The target is a TFIIB-type zinc ribbon-containing protein.

Target sequence: MVPSESPPRFRDDLSTIYDFMDEILIRCPKCAALARVVAYPRREIMSPFQSRRLVCADCGHTRDKDSGVYAMPSSRATHMYDPYFYVPLWLQLSTRHGLLWAYNLNHLALIRRYVAAELREDAWTEEGIRMTLVSRLPAWIATASNRSEVLRLIARLEASV

Starting minibinder sequence: QYTEEQRVKMYLFERLGLGNPDEPDPLEDKAHEAYMKYLESGDHEALFKELLPVYEEMLAEEAAAQ

Computed backbone of the complex, before any changes:
């Protein structure tokens, strides 16, 4: 077996934002500690329309939302919120380029892999390029000249959990 | 299996900018405002009534772009 000397590459795995909406890290609205918005109850097949529960293990705060109706993010927001209870995300940083945010560590890891790669392949289907999560990222996050800065910011967010 | 109403909401969520400032869209603003009203009122029927014309306009724009 010959080791590869190819530069790092990213192949879009067709992930969408829905793949990361079953657990969302948030700032607890009661005590400001790390808390979670989770799909409830857990099932083998998950849906963005399932009920959600906000749970803070630090202070015991909980909220239930029986409807899985979710809010759309706004492109003009200066802060990012979870789509179900509209409380601030834990994983967010305001930067000179814009807002860097993620719903959870898996979402952030996908962004990190995309940013770290030197070669990026678009996802294709019979209907053309899919509306995948990475294809919708702001341009400054994807820009090669920003790579080291973005990776440091991602590491900062990872360390906060 | 998703209902027609759910498929409309998923379509809008997937096709609008997902909060991307490089891709601002008045249709995204309309959908966002409809959800903000719903968060206060709980009126699911009013939400769908507001989202349907946004969905139809988006489909018309996509058809015109092809």
């Amino acid at each position: 077996m010959v080791p590869s000397e190819s530069p790092p590459r990213f192949r879009d795995d067709l992930s969408t934002i829905y793949d990361f909406m079953d657990e969302i890290l948030i700032r607890c609205p009661k005590c400001a500690a790390l808390a979670r918005v989770v799909a409830y109850p857990r099932r083998e097949i998950m849906s963005p329309f399932q009920s959600r529960r906000l749970v803070c293990a630090d202070c015991g705060h909980t909220r239930d939302k029986d409807s899985g109706v979710y809010a759309m993010p706004s492109s003009r927001a200066t802060h990012m919120y979870d789509p179900y209870f509209y409380v601030p995300l834990w994983l967010q940083l305001s930067t000179r380029h814009g807002l860097l945010w993620a719903y959870n560590l898996n979402h952030l890891a996908l962004i990190r892999r995309y940013v770290a790669a030197e070669l990026r392949e678009d996802a294709w289907t019979e209907e053309g390029i899919r509306m995948t999560l990475v294809s919708r990222l702001p341009a400054w996050i994807a820009t090669a000249s920003n790579r080291s800065e973005v990776l440091r910011l991602i590491a900062r967010l990872e360390a906060s959990v | 299996q998703y209902t027609e109403e759910q498929r409309v909401k998923m379509y809008l969520f997937e096709r609008l900018g997902l909060g991307n400032p490089d891709e601002p869209d008045p249709l995204e603003d309309k959908a966002h405002e409809a959800y903000m009203k719903y968060l206060e009122s709980g009126d699911h029927e009013a939400l769908f009534k507001e989202l349907l014309p946004v969905y139809e306009e988006m489909l018309a724009e996509e058809a015109a772009a092809q």

All structures and binding effects described here are computed, not measured.

## Variant 1

With M10R/E14F, binding is expected to fall sharply relative to the starting design, which remains the running best. In helix 1, binder Met10 and Glu14 originally rest against target Tyr18, and Met10 also meets target Phe49. The variant cannot be placed reliably. Burying arginine between aromatic rings may be costly, but neither swap is tested alone.

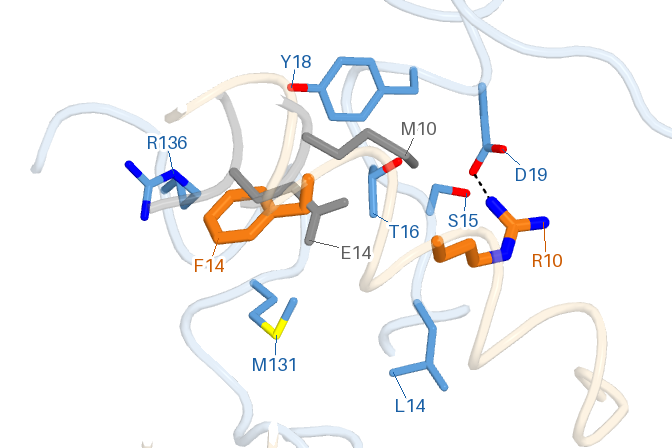
M10R/E14F near target Tyr18, Met131 and Arg136, with old side chains gray, new ones orange and target residues blue. In every panel, a dashed line is a polar contact in that particular model; only those that persist from model to model count as bonds in the text.

## Variant 2

Set against the running best, Q6M/L18R shows far inferior predicted binding. Before the swaps, binder Gln6 contacts target Phe49 and binder Leu18 lies against target Arg136; afterwards, no dependable pose emerges. Repulsion between the arginines is plausible, although Q6M may also contribute.

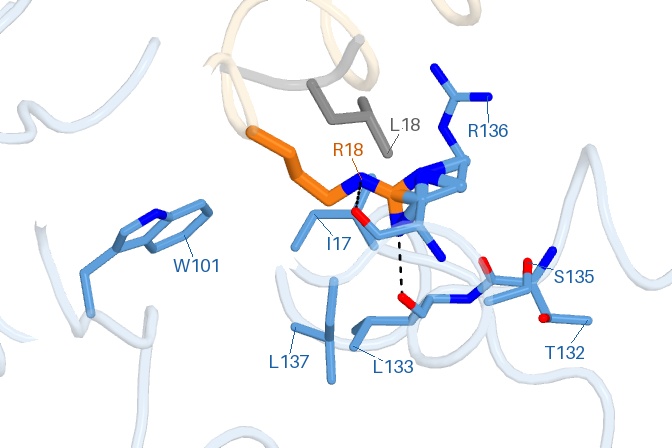
L18R beside target Ile17, Ser135 and Arg136.

## Variant 3

Once L18A is made, the binder is predicted to grip about as tightly as the running best, and the swap is not kept. Alanine only grazes target Arg136, which also loses backbone-mediated hydrogen bonds with binder Arg15, Leu16 and Asn20. Leucine's bulk seems dispensable, perhaps offset by a new hydrogen bond from binder His32 to the target Ser74 backbone.

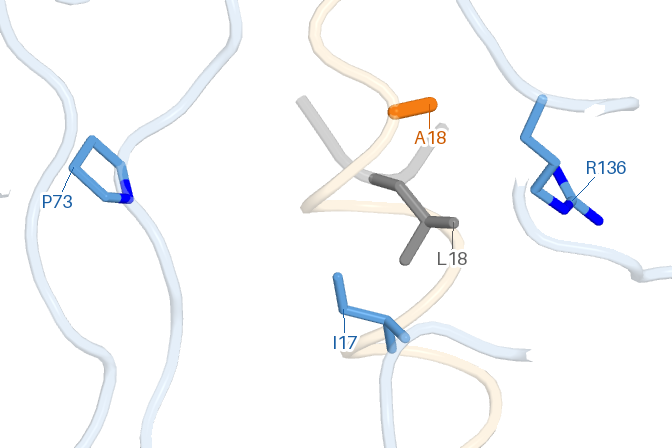
L18A with target Ile17, Pro73 and Arg136.

## Variant 4

K9E/L12A and the running best bind about equally in the prediction, so neither swap is retained. Binder position 9 gives up most of its packing against target Phe49, and position 12 loses a marginal contact with target Met72. New packing between binder His44 and target Val69 may compensate.

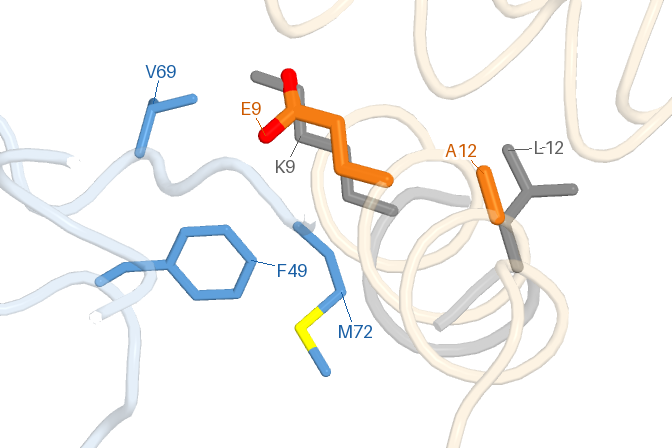
K9E/L12A with target Phe49, Val69 and Met72.

## Variant 5

D29F appears to compromise predicted binding severely and is dropped. Binder Asp29, in helix 2, forms a salt bridge with target Arg76 that phenylalanine cannot make, and the variant has no well-defined pose. This isolated swap suggests that the charge pair matters, that a bulky ring fits poorly, or both.

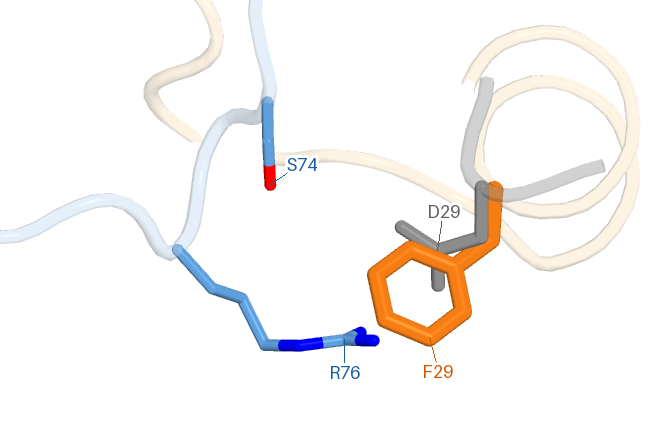
D29F laid onto the earlier design's pose, near target Ser74 and Arg76.

## Variant 6

With R15E/H44M, binding is expected to drop far below that of the running best. Binder Arg15 has a backbone hydrogen bond to target Arg136, while binder His44, in helix 3, only brushes target Val69. The variant's placement is uncertain, and these modest contacts do not explain so large a loss.

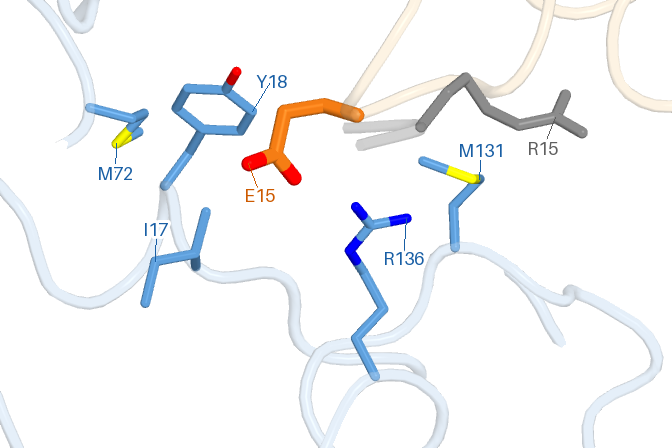
R15E near target Tyr18, Met131 and Arg136.

## Variant 7

F13L/L16A is compared with the running best, and its computed binding is nearly indistinguishable; the swaps are not adopted. Binder Leu13 keeps target Tyr18, Met21 and Tyr70 but loses the phenyl ring's contacts with target Ile17, Met72 and Pro73. Binder Ala16 still meets target Met72, now joined by binder Leu12, so neighboring packing may make up for the smaller side chains.

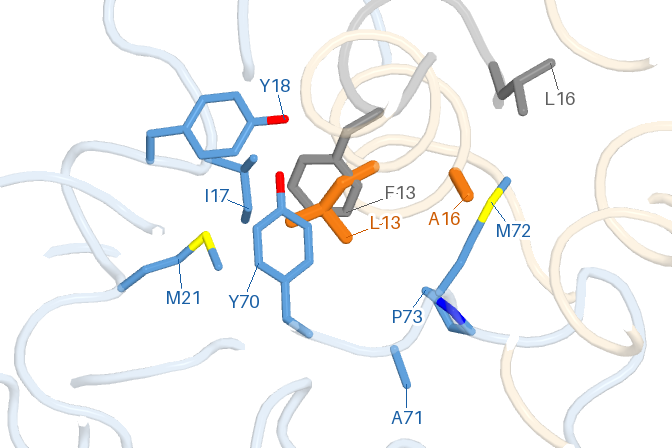
F13L/L16A among target Tyr18, Met21, Tyr70 and Met72.

## Variant 8

Once K9H is made, the binder is predicted to hold the target more tightly, and this variant becomes the running best. Where lysine packs only against target Phe49, binder His9 also reaches target Val69, Tyr70 and Met72 and hydrogen-bonds to the Tyr70 backbone. A compact ring with polar nitrogens probably suits this mix of nonpolar side chains and exposed backbone.

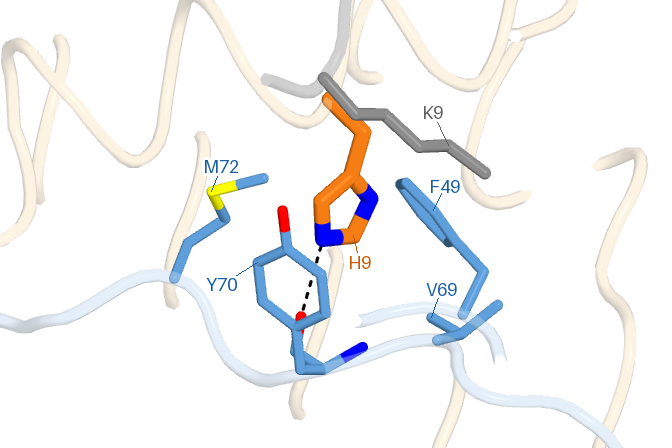
K9H with target Phe49, Val69, Tyr70 and Met72.

## Variant 9

For Y2L/L47S versus the running best, the prediction is much weaker binding. Binder Leu2 keeps target Phe49 but loses tyrosine's contact with target Pro48, and binder Ser47 lacks leucine's light touch on target Val69. The pose shifts, separating binder Glu14 from target Tyr18. Serine might also loosen the packing of helix 3 within the binder.

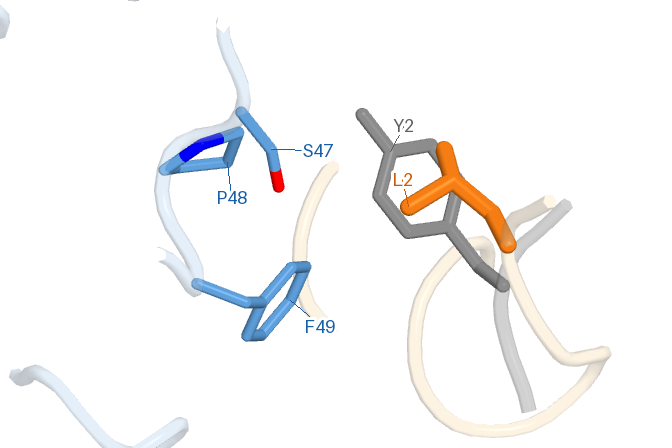
Y2L beside target Ser47, Pro48 and Phe49.

## Variant 10

H9I/P24D appears to reduce predicted binding and is set aside. Binder Ile9 retains much of histidine's packing but loses target Met72 and the hydrogen bond to target Tyr70. In the binder's loop, Asp24 gains a salt bridge with target Arg76, which seemingly cannot offset the costs.

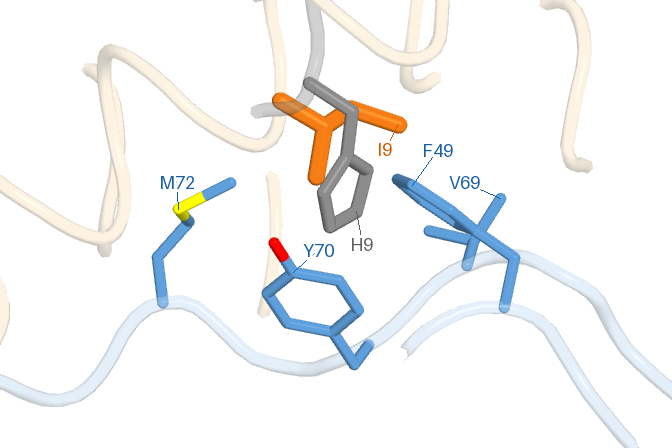
H9I with target Phe49, Val69, Tyr70 and Met72.

## Variant 11

With L12K/M36Q, binding is expected to decrease greatly relative to the running best. There, binder Leu12 lies against target Met72 and binder Met36 against target Tyr86. Both swaps put polar groups into nonpolar contacts, which may be why no reliable complex is obtained.

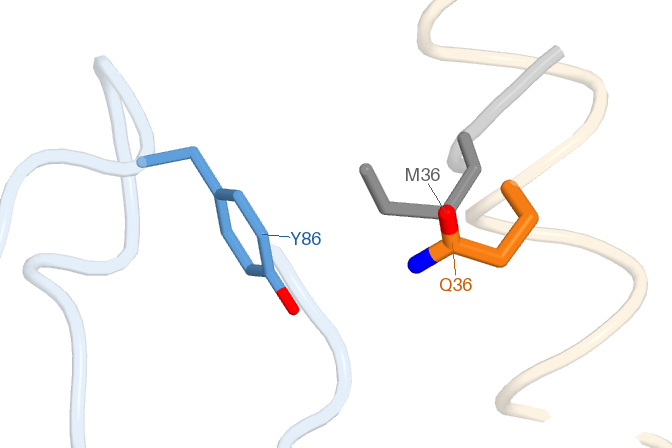
M36Q beside target Tyr86.

## Variant 12

Against the running best, Q6L/H9I has far inferior modelled binding. Binder Gln6 and His9 both contact target Phe49, and replacing them with aliphatic residues leaves the pose unresolved. Both variants carrying H9I fare poorly, hinting that greater hydrophobicity cannot replace histidine, though that swap is never isolated.

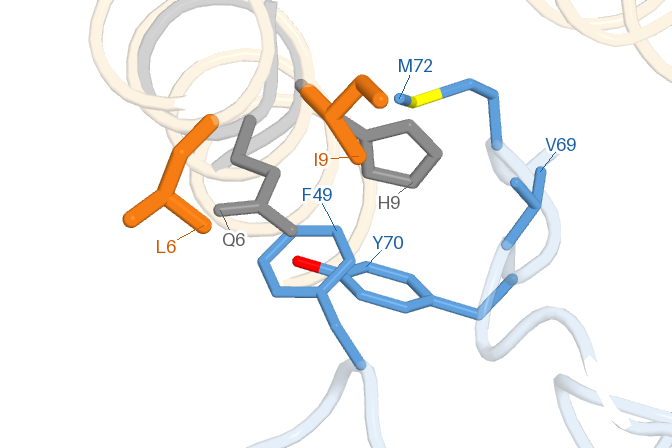
Q6L/H9I laid onto the earlier design's pose, with target Phe49, Val69, Tyr70 and Met72.

## Variant 13

Once Q6S/D25L is made, the binder is predicted to grip far more loosely than the running best. Serine may be too short to preserve binder Gln6's contact with target Phe49. Binder Asp25 has no stable target contact, so any effect there could act through its loop. No trustworthy pose is available to distinguish these possibilities.

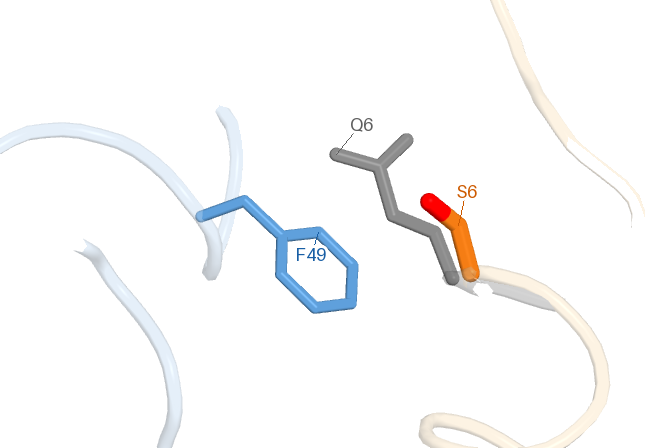
Q6S laid onto the earlier design's pose, beside target Phe49.

## Variant 14

For L39F/H44E versus the running best, the prediction is tighter binding, and both swaps are carried forward. In helix 2, binder Phe39 keeps target Tyr86 and adds target Ala71. Binder Glu44 keeps target Val69 and gains a hydrogen bond to target Ser67. The broader ring, the new acceptor or both may outweigh the losses, which include binder His9's hydrogen bond to target Tyr70.

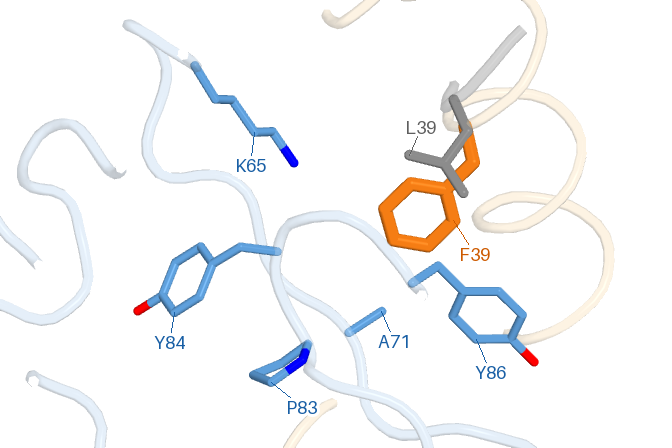
L39F near target Ala71, Pro83, Tyr84 and Tyr86.

## Variant 15

Q6E/H32N appears to boost predicted binding and becomes the running best. Both positions keep their partners: binder Glu6 meets target Phe49, and binder Asn32 meets target Ser74. The benefit may be indirect, since binder Glu14 now engages target Met131 and Arg136, and binder Tyr38 hydrogen-bonds to target Lys65. Neither swap can be credited alone.

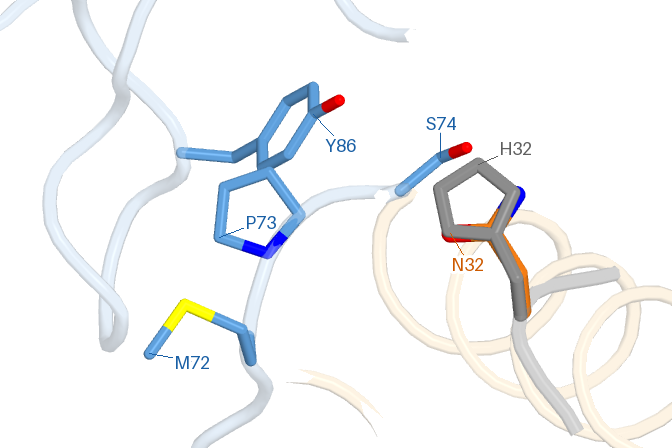
H32N near target Met72, Pro73, Ser74 and Tyr86.

## Variant 16

With M36R, binding is expected to decrease relative to the running best, so methionine stays. Binder Met36 rests against target Tyr86, whereas arginine finds no lasting contact. Although arginine can stack on aromatic rings, this site seems to prefer an uncharged, nonpolar side chain.

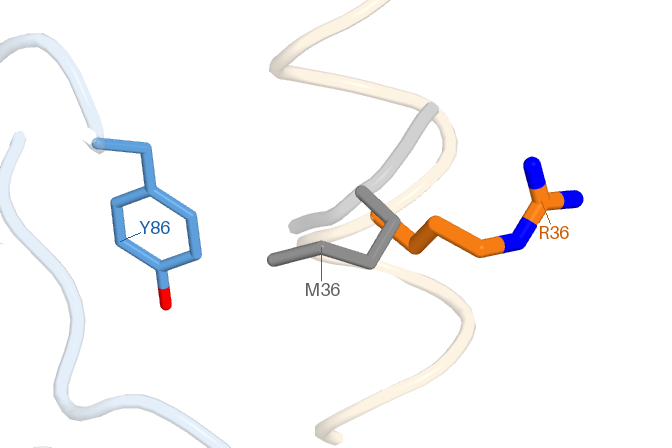
M36R beside target Tyr86.

## Variant 17

F13M/E44F is set against the running best, and its predicted binding is far inferior. Binder Met13 keeps only target Tyr70 and Met72 from phenylalanine's broad footprint, and binder Phe44 cannot hydrogen-bond to target Ser67 as glutamate does. Unlike the leucine tolerated earlier, methionine loses target Tyr18 and Met21, which may matter, but either swap could be responsible.

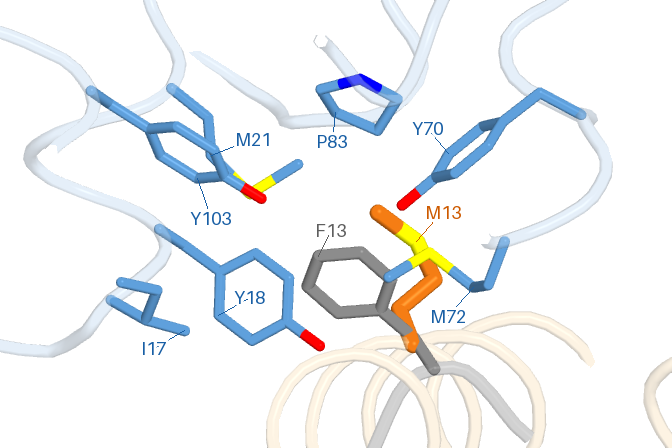
F13M among target Ile17, Tyr18, Met21, Tyr70 and Met72.

## Final design and target preferences

The overall best is variant 15, which carries Q6E/K9H/H32N/L39F/H44E and is predicted to bind far better than the starting design.

Final sequence: QYTEEERVHMYLFERLGLGNPDEPDPLEDKANEAYMKYFESGDEEALFKELLPVYEEMLAEEAAAQ

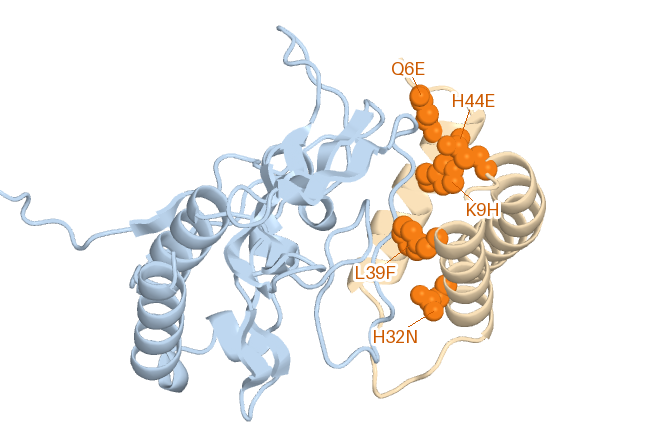
The final complex, with the target pale blue, the binder pale orange and side chains that differ from the start as orange spheres.

Along helix 1, the predictions favor close packing against the target's aromatic and methionine side chains. Histidine at binder position 9, against target Phe49 and Val69, is the only improvement traced to a single swap. Binder Met10 spans target Tyr18 and Phe49, while binder position 13 suits a hydrophobic residue reaching target Tyr18, Met21 and Tyr70, such as phenylalanine or possibly leucine. Glutamine or glutamate fits binder position 6, and alanine is tolerated at positions 12, 16 and 18 in the starting background.

Along helices 2 and 3, the predictions favor nonpolar binder Met36 and Phe39 against target Tyr86, flanked by polar pairs: binder Asp29 with target Arg76, binder Tyr38 with target Lys65, and binder Glu44 with target Ser67. They argue most directly against an aromatic ring replacing binder Asp29 and against arginine at binder position 36. Less certainly, because the evidence comes from paired swaps, they disfavor positive charge at binder positions 10, 12 and 18, isoleucine at 9, and hydrophobic replacements at 6 and 44.